User: The target is an NADPH-dependent FMN reductase-like domain-containing protein from Saccharomycetaceae: MKEFTIGVIIGSTRSARICPMVTQYVVDTINSQQWQKSFTLSVVDLKVWNLPMFDEPKVPATIKQSEDYEHDISRKWSKEVSTYDAFIFIAPQYNWGYPSCLKNAIDYLFNEWTGKPAMIVTYGSHGGEKCYSQLKQVLEGLNMKVSDQGVLICYPTKKEILNGIPRDFHFDQLPGLDEIVKHAFSRLLSL

The starting design is a 63-residue minibinder: MAEYLASYSSDELVEFYEFLKKAYEKYDAIVKSGNGTEVDKIILYHAKIMYKRFKQAVIEDQQ

The two are predicted to dock like this:
Amino acid sequence: MKEFTIGVIIGSTRSARICPMVTQYVVDTINSQQWQKSFTLSVVDLKVWNLPMFDEPKVPATIKQSEDYEHDISRKWSKEVSTYDAFIFIAPQYNWGYPSCLKNAIDYLFNEWTGKPAMIVTYGSHGGEKCYSQLKQVLEGLNMKVSDQGVLICYPTKKEILNGIPRDFHFDQLPGLDEIVKHAFSRLLSL
Amino acid sequence: MAEYLASYSSDELVEFYEFLKKAYEKYDAIVKSGNGTEVDKIILYHAKIMYKRFKQAVIEDQQ
């Protein structure tokens, strides 16, 4: 029996990023409880993928098999995304939207996204509301099944950016956040 | 209502609001006492914004 596999996308590539820390918190929170559905979380780090700027000659919507992409990196990325049954997108708000690296990764493909459940986690000093709204619109436009509950984390603030993260800070200390993550994930699983 | 909150049920909105209100009041008192750590201040910032966010959603849900 094929296991239900969820791709957890680290949607930031800046050297100073905290997206991996947010990703680890989300993964740990999901794994801290038993669920009625069996699944595997697999982390997909866009910094490691280092996708060049999208430059396929054909419109992705017309490409039905991974082998039909012209560039080797496109074929590899298509095969990677094709292995997942659902996604969790984790992204900071950059300049009123989501990061360019994430848009690029999304633009490579079309049919590989279609029909698959997606959960959105954003962060920033005010939770990444604009990042969330814009990303949701894009994923719905790709005919993904976007979870009706997002996770918007109000962190970091200017203070943490300037002074660094205290050594004894952990995201699980933020009241209600664990329950919000688990609730959003339960909605993802019901899609 | 904010898009990411519009999918919450009325019961969910109230439940999170009440929980976050208690957390906000707790950490506000800790920080105002002068005894708050840097972690306490991070928690307060989160609780304050999240409490207000869910409060506004409850109000809008009842309209």

Where do they meet?

Advisor: The binder's opening loop lies by target E129, Y132 and K136. Its first helix covers target P175, E179 and I180, and its second runs past target S125, C154 and F169. All structures and binding outcomes here are computed, not measured.

User: The first round makes the binder replacements Y4N and V39Q. What happens?

Advisor: The pair is predicted to destabilize the complex severely, leaving no reliable placement. Y4 hydrogen-bonds to target E129 and rests against Y132 and L152, while V39 meets target D168 and F169. Both replacements sacrifice nonpolar surface, a plausible cause.

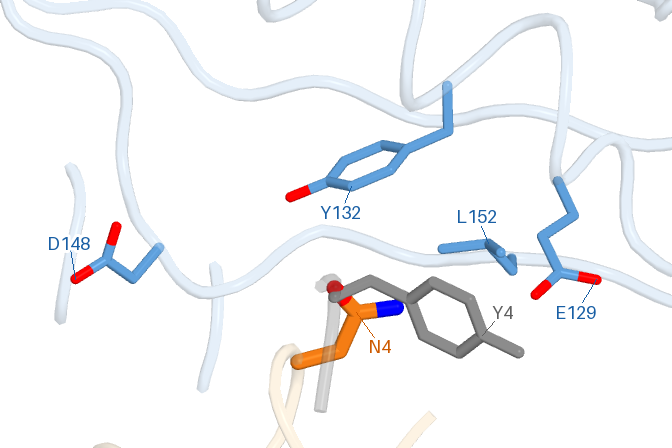
Y4N beside target E129, Y132 and L152, with the old side chain gray, the new one orange and target residues blue. Only one of the repeated predictions is pictured each time, with dashes for its possible hydrogen bonds; only those that persist from model to model count as bonds in the text.

User: What about E3D with Y45H?

Advisor: Predicted affinity increases, making this the current lead. D3 keeps the salt bridge to target K136 but leaves Y132. The smaller H45 ring retains the hydrogen bond to target S125's backbone and contact with C154 and T157. Binder I49 also reaches target H126, suggesting a closer fit.

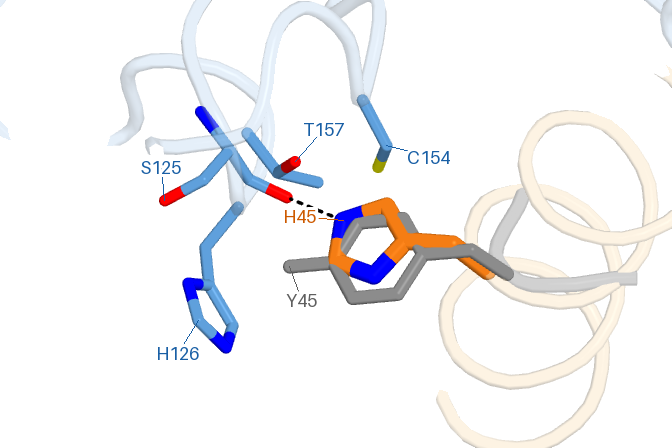
Y45H near target S125, H126, C154 and T157.

User: And A23P with K41R?

Advisor: This variant is predicted to bind far worse, and its position becomes uncertain. A23 touches target P175 from the first helix, which proline could distort. R41 preserves a positive charge that already sits unfavorably near target K159.

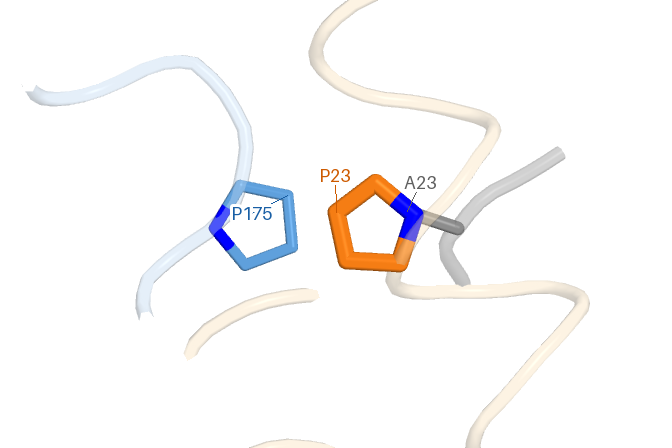
A23P by target P175, with the variant laid onto the earlier design's pose.

User: How do L20I and R53N fare?

Advisor: The modelled interface deteriorates. I20 still meets target P175, but N53 gives up arginine's salt bridge to target E129 and hydrogen bond to the H126 backbone, probably for lack of reach. Binder Y4 also loses its bond to target E129, and binder F54 leaves target I180.

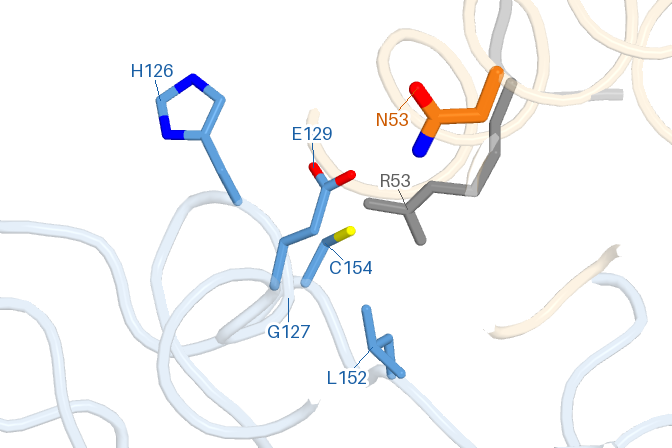
R53N near target H126, E129 and L152.

User: What do H45L and F54L do?

Advisor: Predicted affinity decreases. L45 trades target C154 and T157 for P156, and its side chain cannot hydrogen-bond to target S125. L54 no longer reaches target I180. New hydrogen bonds from the binder's opening loop apparently fail to compensate.

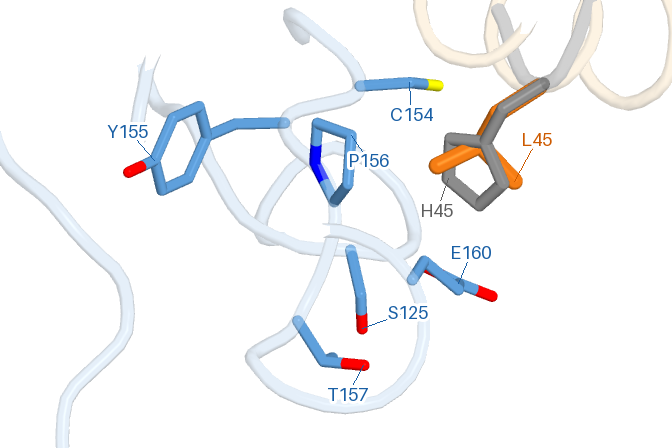
H45L near target S125, C154, P156 and T157.

User: Suppose the replacements are S7T and A23D.

Advisor: Binding is predicted to be much worse. T7 keeps serine's hydrogen bond to target Q149, swaps the one to D148 for H183, and touches R187. D23 stays against target P175, where a charge beside a nonpolar ring may be costly. Binder F54 again loses target I180.

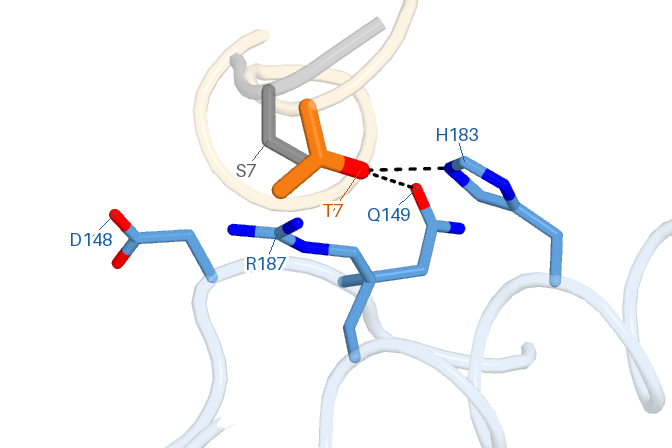
S7T among target D148, Q149, H183 and R187.

User: What follows from D3E with M50K?

Advisor: Predicted affinity falls, and the binder docks differently. Binder E3 abandons the salt bridge to target K136 and only grazes the target's N-terminus. M50 lies loosely by target L152, C154 and I180, whereas K50 bonds to target E80, Y84 and the V43 backbone. Since the starting design accommodates E3, lysine facing a nonpolar patch is the likelier cause.

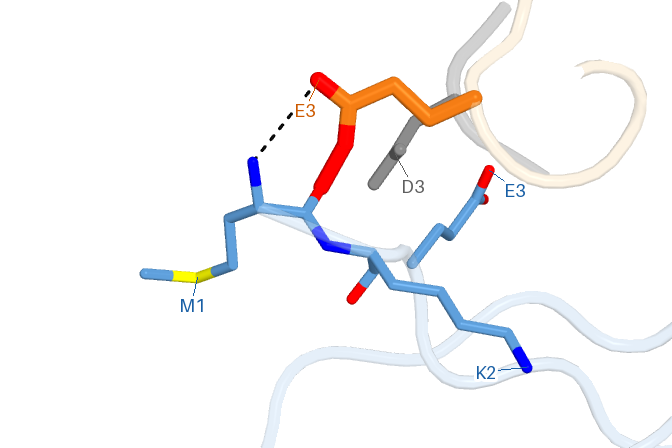
D3E near target M1, K2 and E3, with the old binder laid onto the new pose.

User: How about Y4T and I42V?

Advisor: Together they are predicted to destabilize the complex. T4 still touches target Y132 and L152 and gains a backbone hydrogen bond to Q149, but loses G150 and the bond to E129. V42 keeps target Y155, E160 and F169 but misses P166. Both shorter side chains may leave space unfilled.

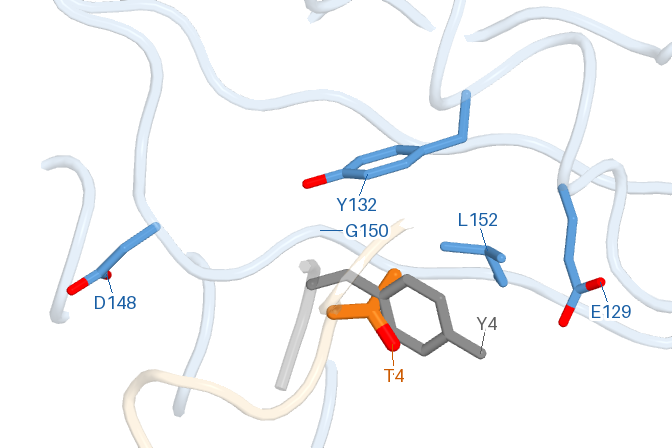
Y4T near target E129, Y132, G150 and L152.

User: And L20F with V39I?

Advisor: The modelled interface improves, and this becomes the current lead. Position 20 exchanges target P175 for G176 and I180, while I39 keeps target D168 and F169. Binder M50 now settles against target I180, and binder I42 shifts from target Y155 to P156. Fuller nonpolar packing may help, as may binder K41 moving away from target K159.

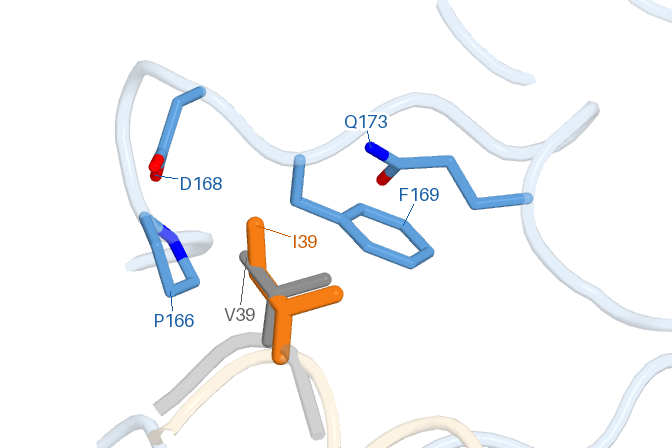
V39I near target D168, F169 and Q173.

User: What happens with F19R and A23G?

Advisor: The design is predicted to bind worse. R19 gains a salt bridge to target E179 but surrenders the ring's contact with P175 and G176. G23 loses alanine's now faint touch on target P175 and may loosen the helix. An exposed ion pair seems insufficient repayment.

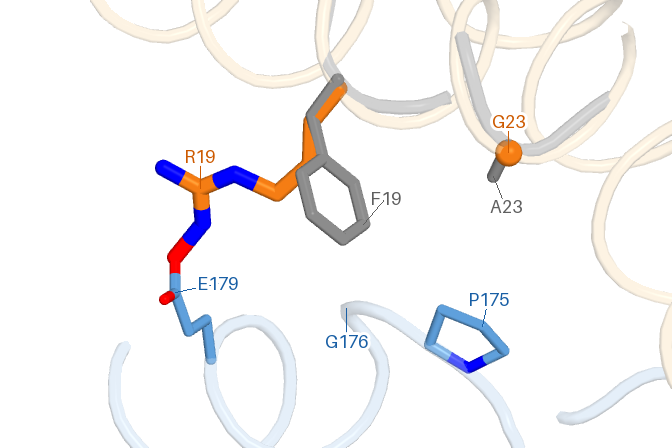
F19R and A23G near target P175, G176 and E179.

User: What about A23F and H46Q?

Advisor: Predicted affinity decreases sharply, and no dependable binding arrangement emerges. H46 rests against target L174 and hydrogen-bonds to the P175 backbone, a fit that flexible glutamine may not reproduce. F23 could also crowd target P175. Either might be responsible.

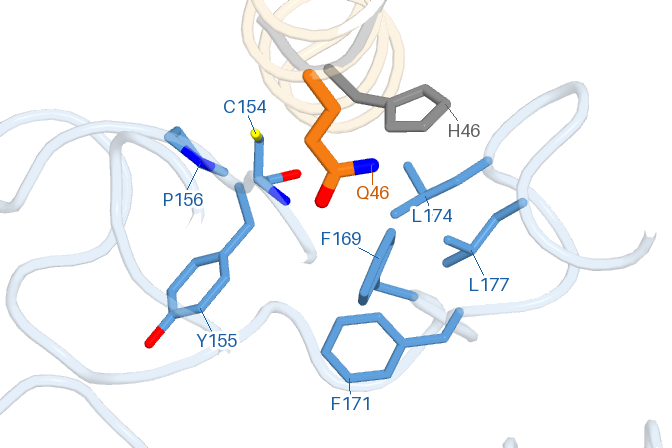
H46Q near target F169, L174 and L177, with the variant laid onto the earlier design's pose.

User: How do F20V and I43Y compare with the current lead?

Advisor: The modelled interface deteriorates greatly. V20 loses target G176 and I180, and binder E12 loses its hydrogen bond to target H183. Y43 leaves target P175 for F169, L174 and a hydrogen bond to Q173. These additions may not offset the missing F20 ring, or tyrosine may itself fit poorly.

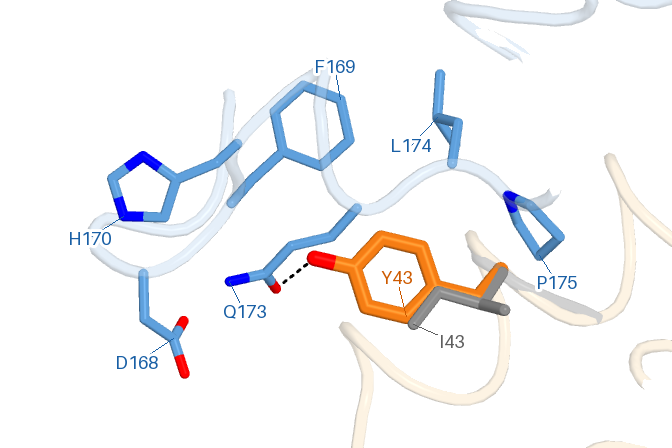
I43Y near target F169, Q173, L174 and P175.

User: And S7G with I43K?

Advisor: These are predicted to stabilize the complex, so both enter the current lead. In place of serine's hydrogen bonds, G7 binds target D148 and Q149 through its backbone, perhaps aided by glycine's flexibility. K43 keeps target P175 and adds Q173, plausibly using its long hydrocarbon stem. Binder A23 also regains target P175.

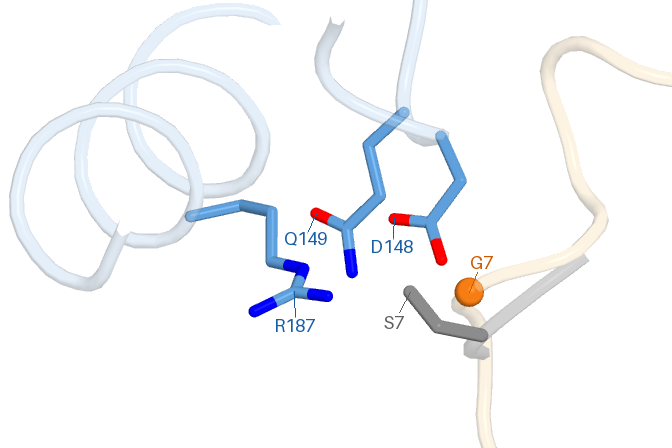
S7G near target D148, Q149 and R187.

User: What do I49N and R53M do?

Advisor: Predicted affinity is essentially unchanged, so the current lead stays. N49 keeps target C154 and turns contact with H126 into a hydrogen bond. M53 still touches target L152 but loses the E129 salt bridge and the bonds to the H126 and L152 backbones. The new N49 bond may partly compensate.

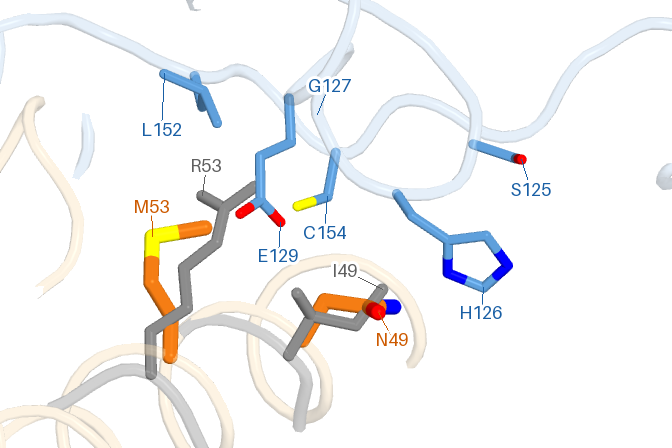
R53M and I49N near target H126, E129, L152 and C154.

User: And R53M with L5F?

Advisor: That combination is predicted to bind far worse, with no trustworthy placement. L5 only brushes target D148, so its contacts explain little. Because R53M is tolerated alongside N49, either F5 disrupts the loop or M53 needs that polar partner.

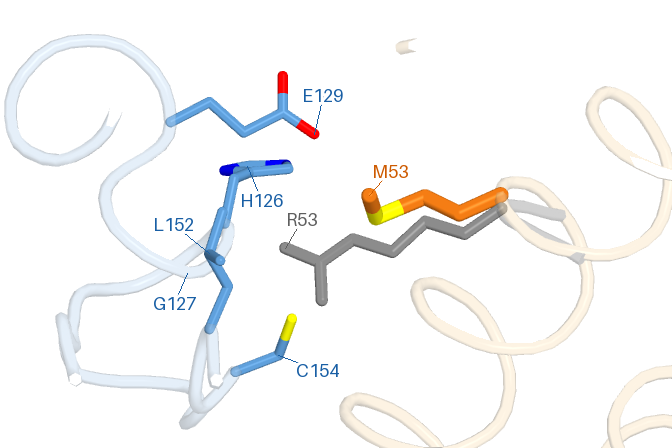
R53M near target H126, E129 and L152, with the variant laid onto the earlier design's pose.

User: Which design is best overall, and what does this target want?

Advisor: The best carries E3D, S7G, L20F, V39I, I43K and Y45H. It is predicted to bind far better than the start, with a confidently modelled interface: MADYLAGYSSDELVEFYEFFKKAYEKYDAIVKSGNGTEIDKIKLHHAKIMYKRFKQAVIEDQQ

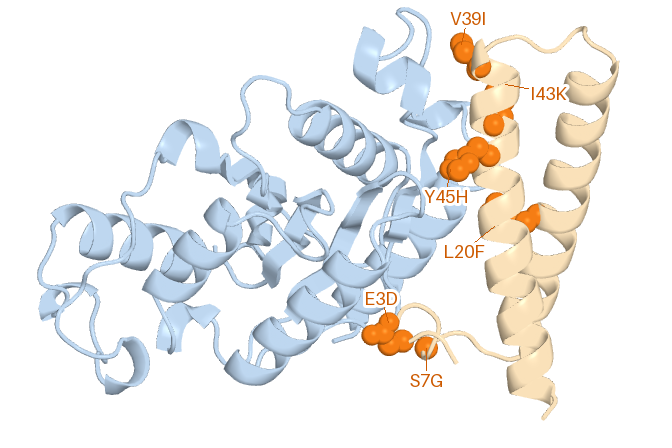
The whole final complex, with the target pale blue, the binder pale orange and side chains that differ from the start as orange spheres.

The replacements come in pairs, so individual preferences remain inferences. The predictions favor aromatic binder residues F16, F19, F20 and F54 over the target's P175 to I180 stretch, supported by nonpolar M50 and small A23. They favor isoleucines at binder positions 39 and 42 against the target loop around F169, with a long side chain such as K43 beside target Q173.

For polar contacts, they favor binder Y4 bonding to target E129, a flexible G7 beside target D148 and Q149, and H45 and H46 bonding to the backbones of target S125 and P175. Binder R53 bridges target E129 and H126, though methionine is tolerated alongside N49.

The predictions weigh against shrinking binder Y4, F20 or F54, placing charges at 19 or 50, and putting proline, glycine, aspartate or phenylalanine at 23. New hydrogen bonds or salt bridges do not reliably repay lost nonpolar contact.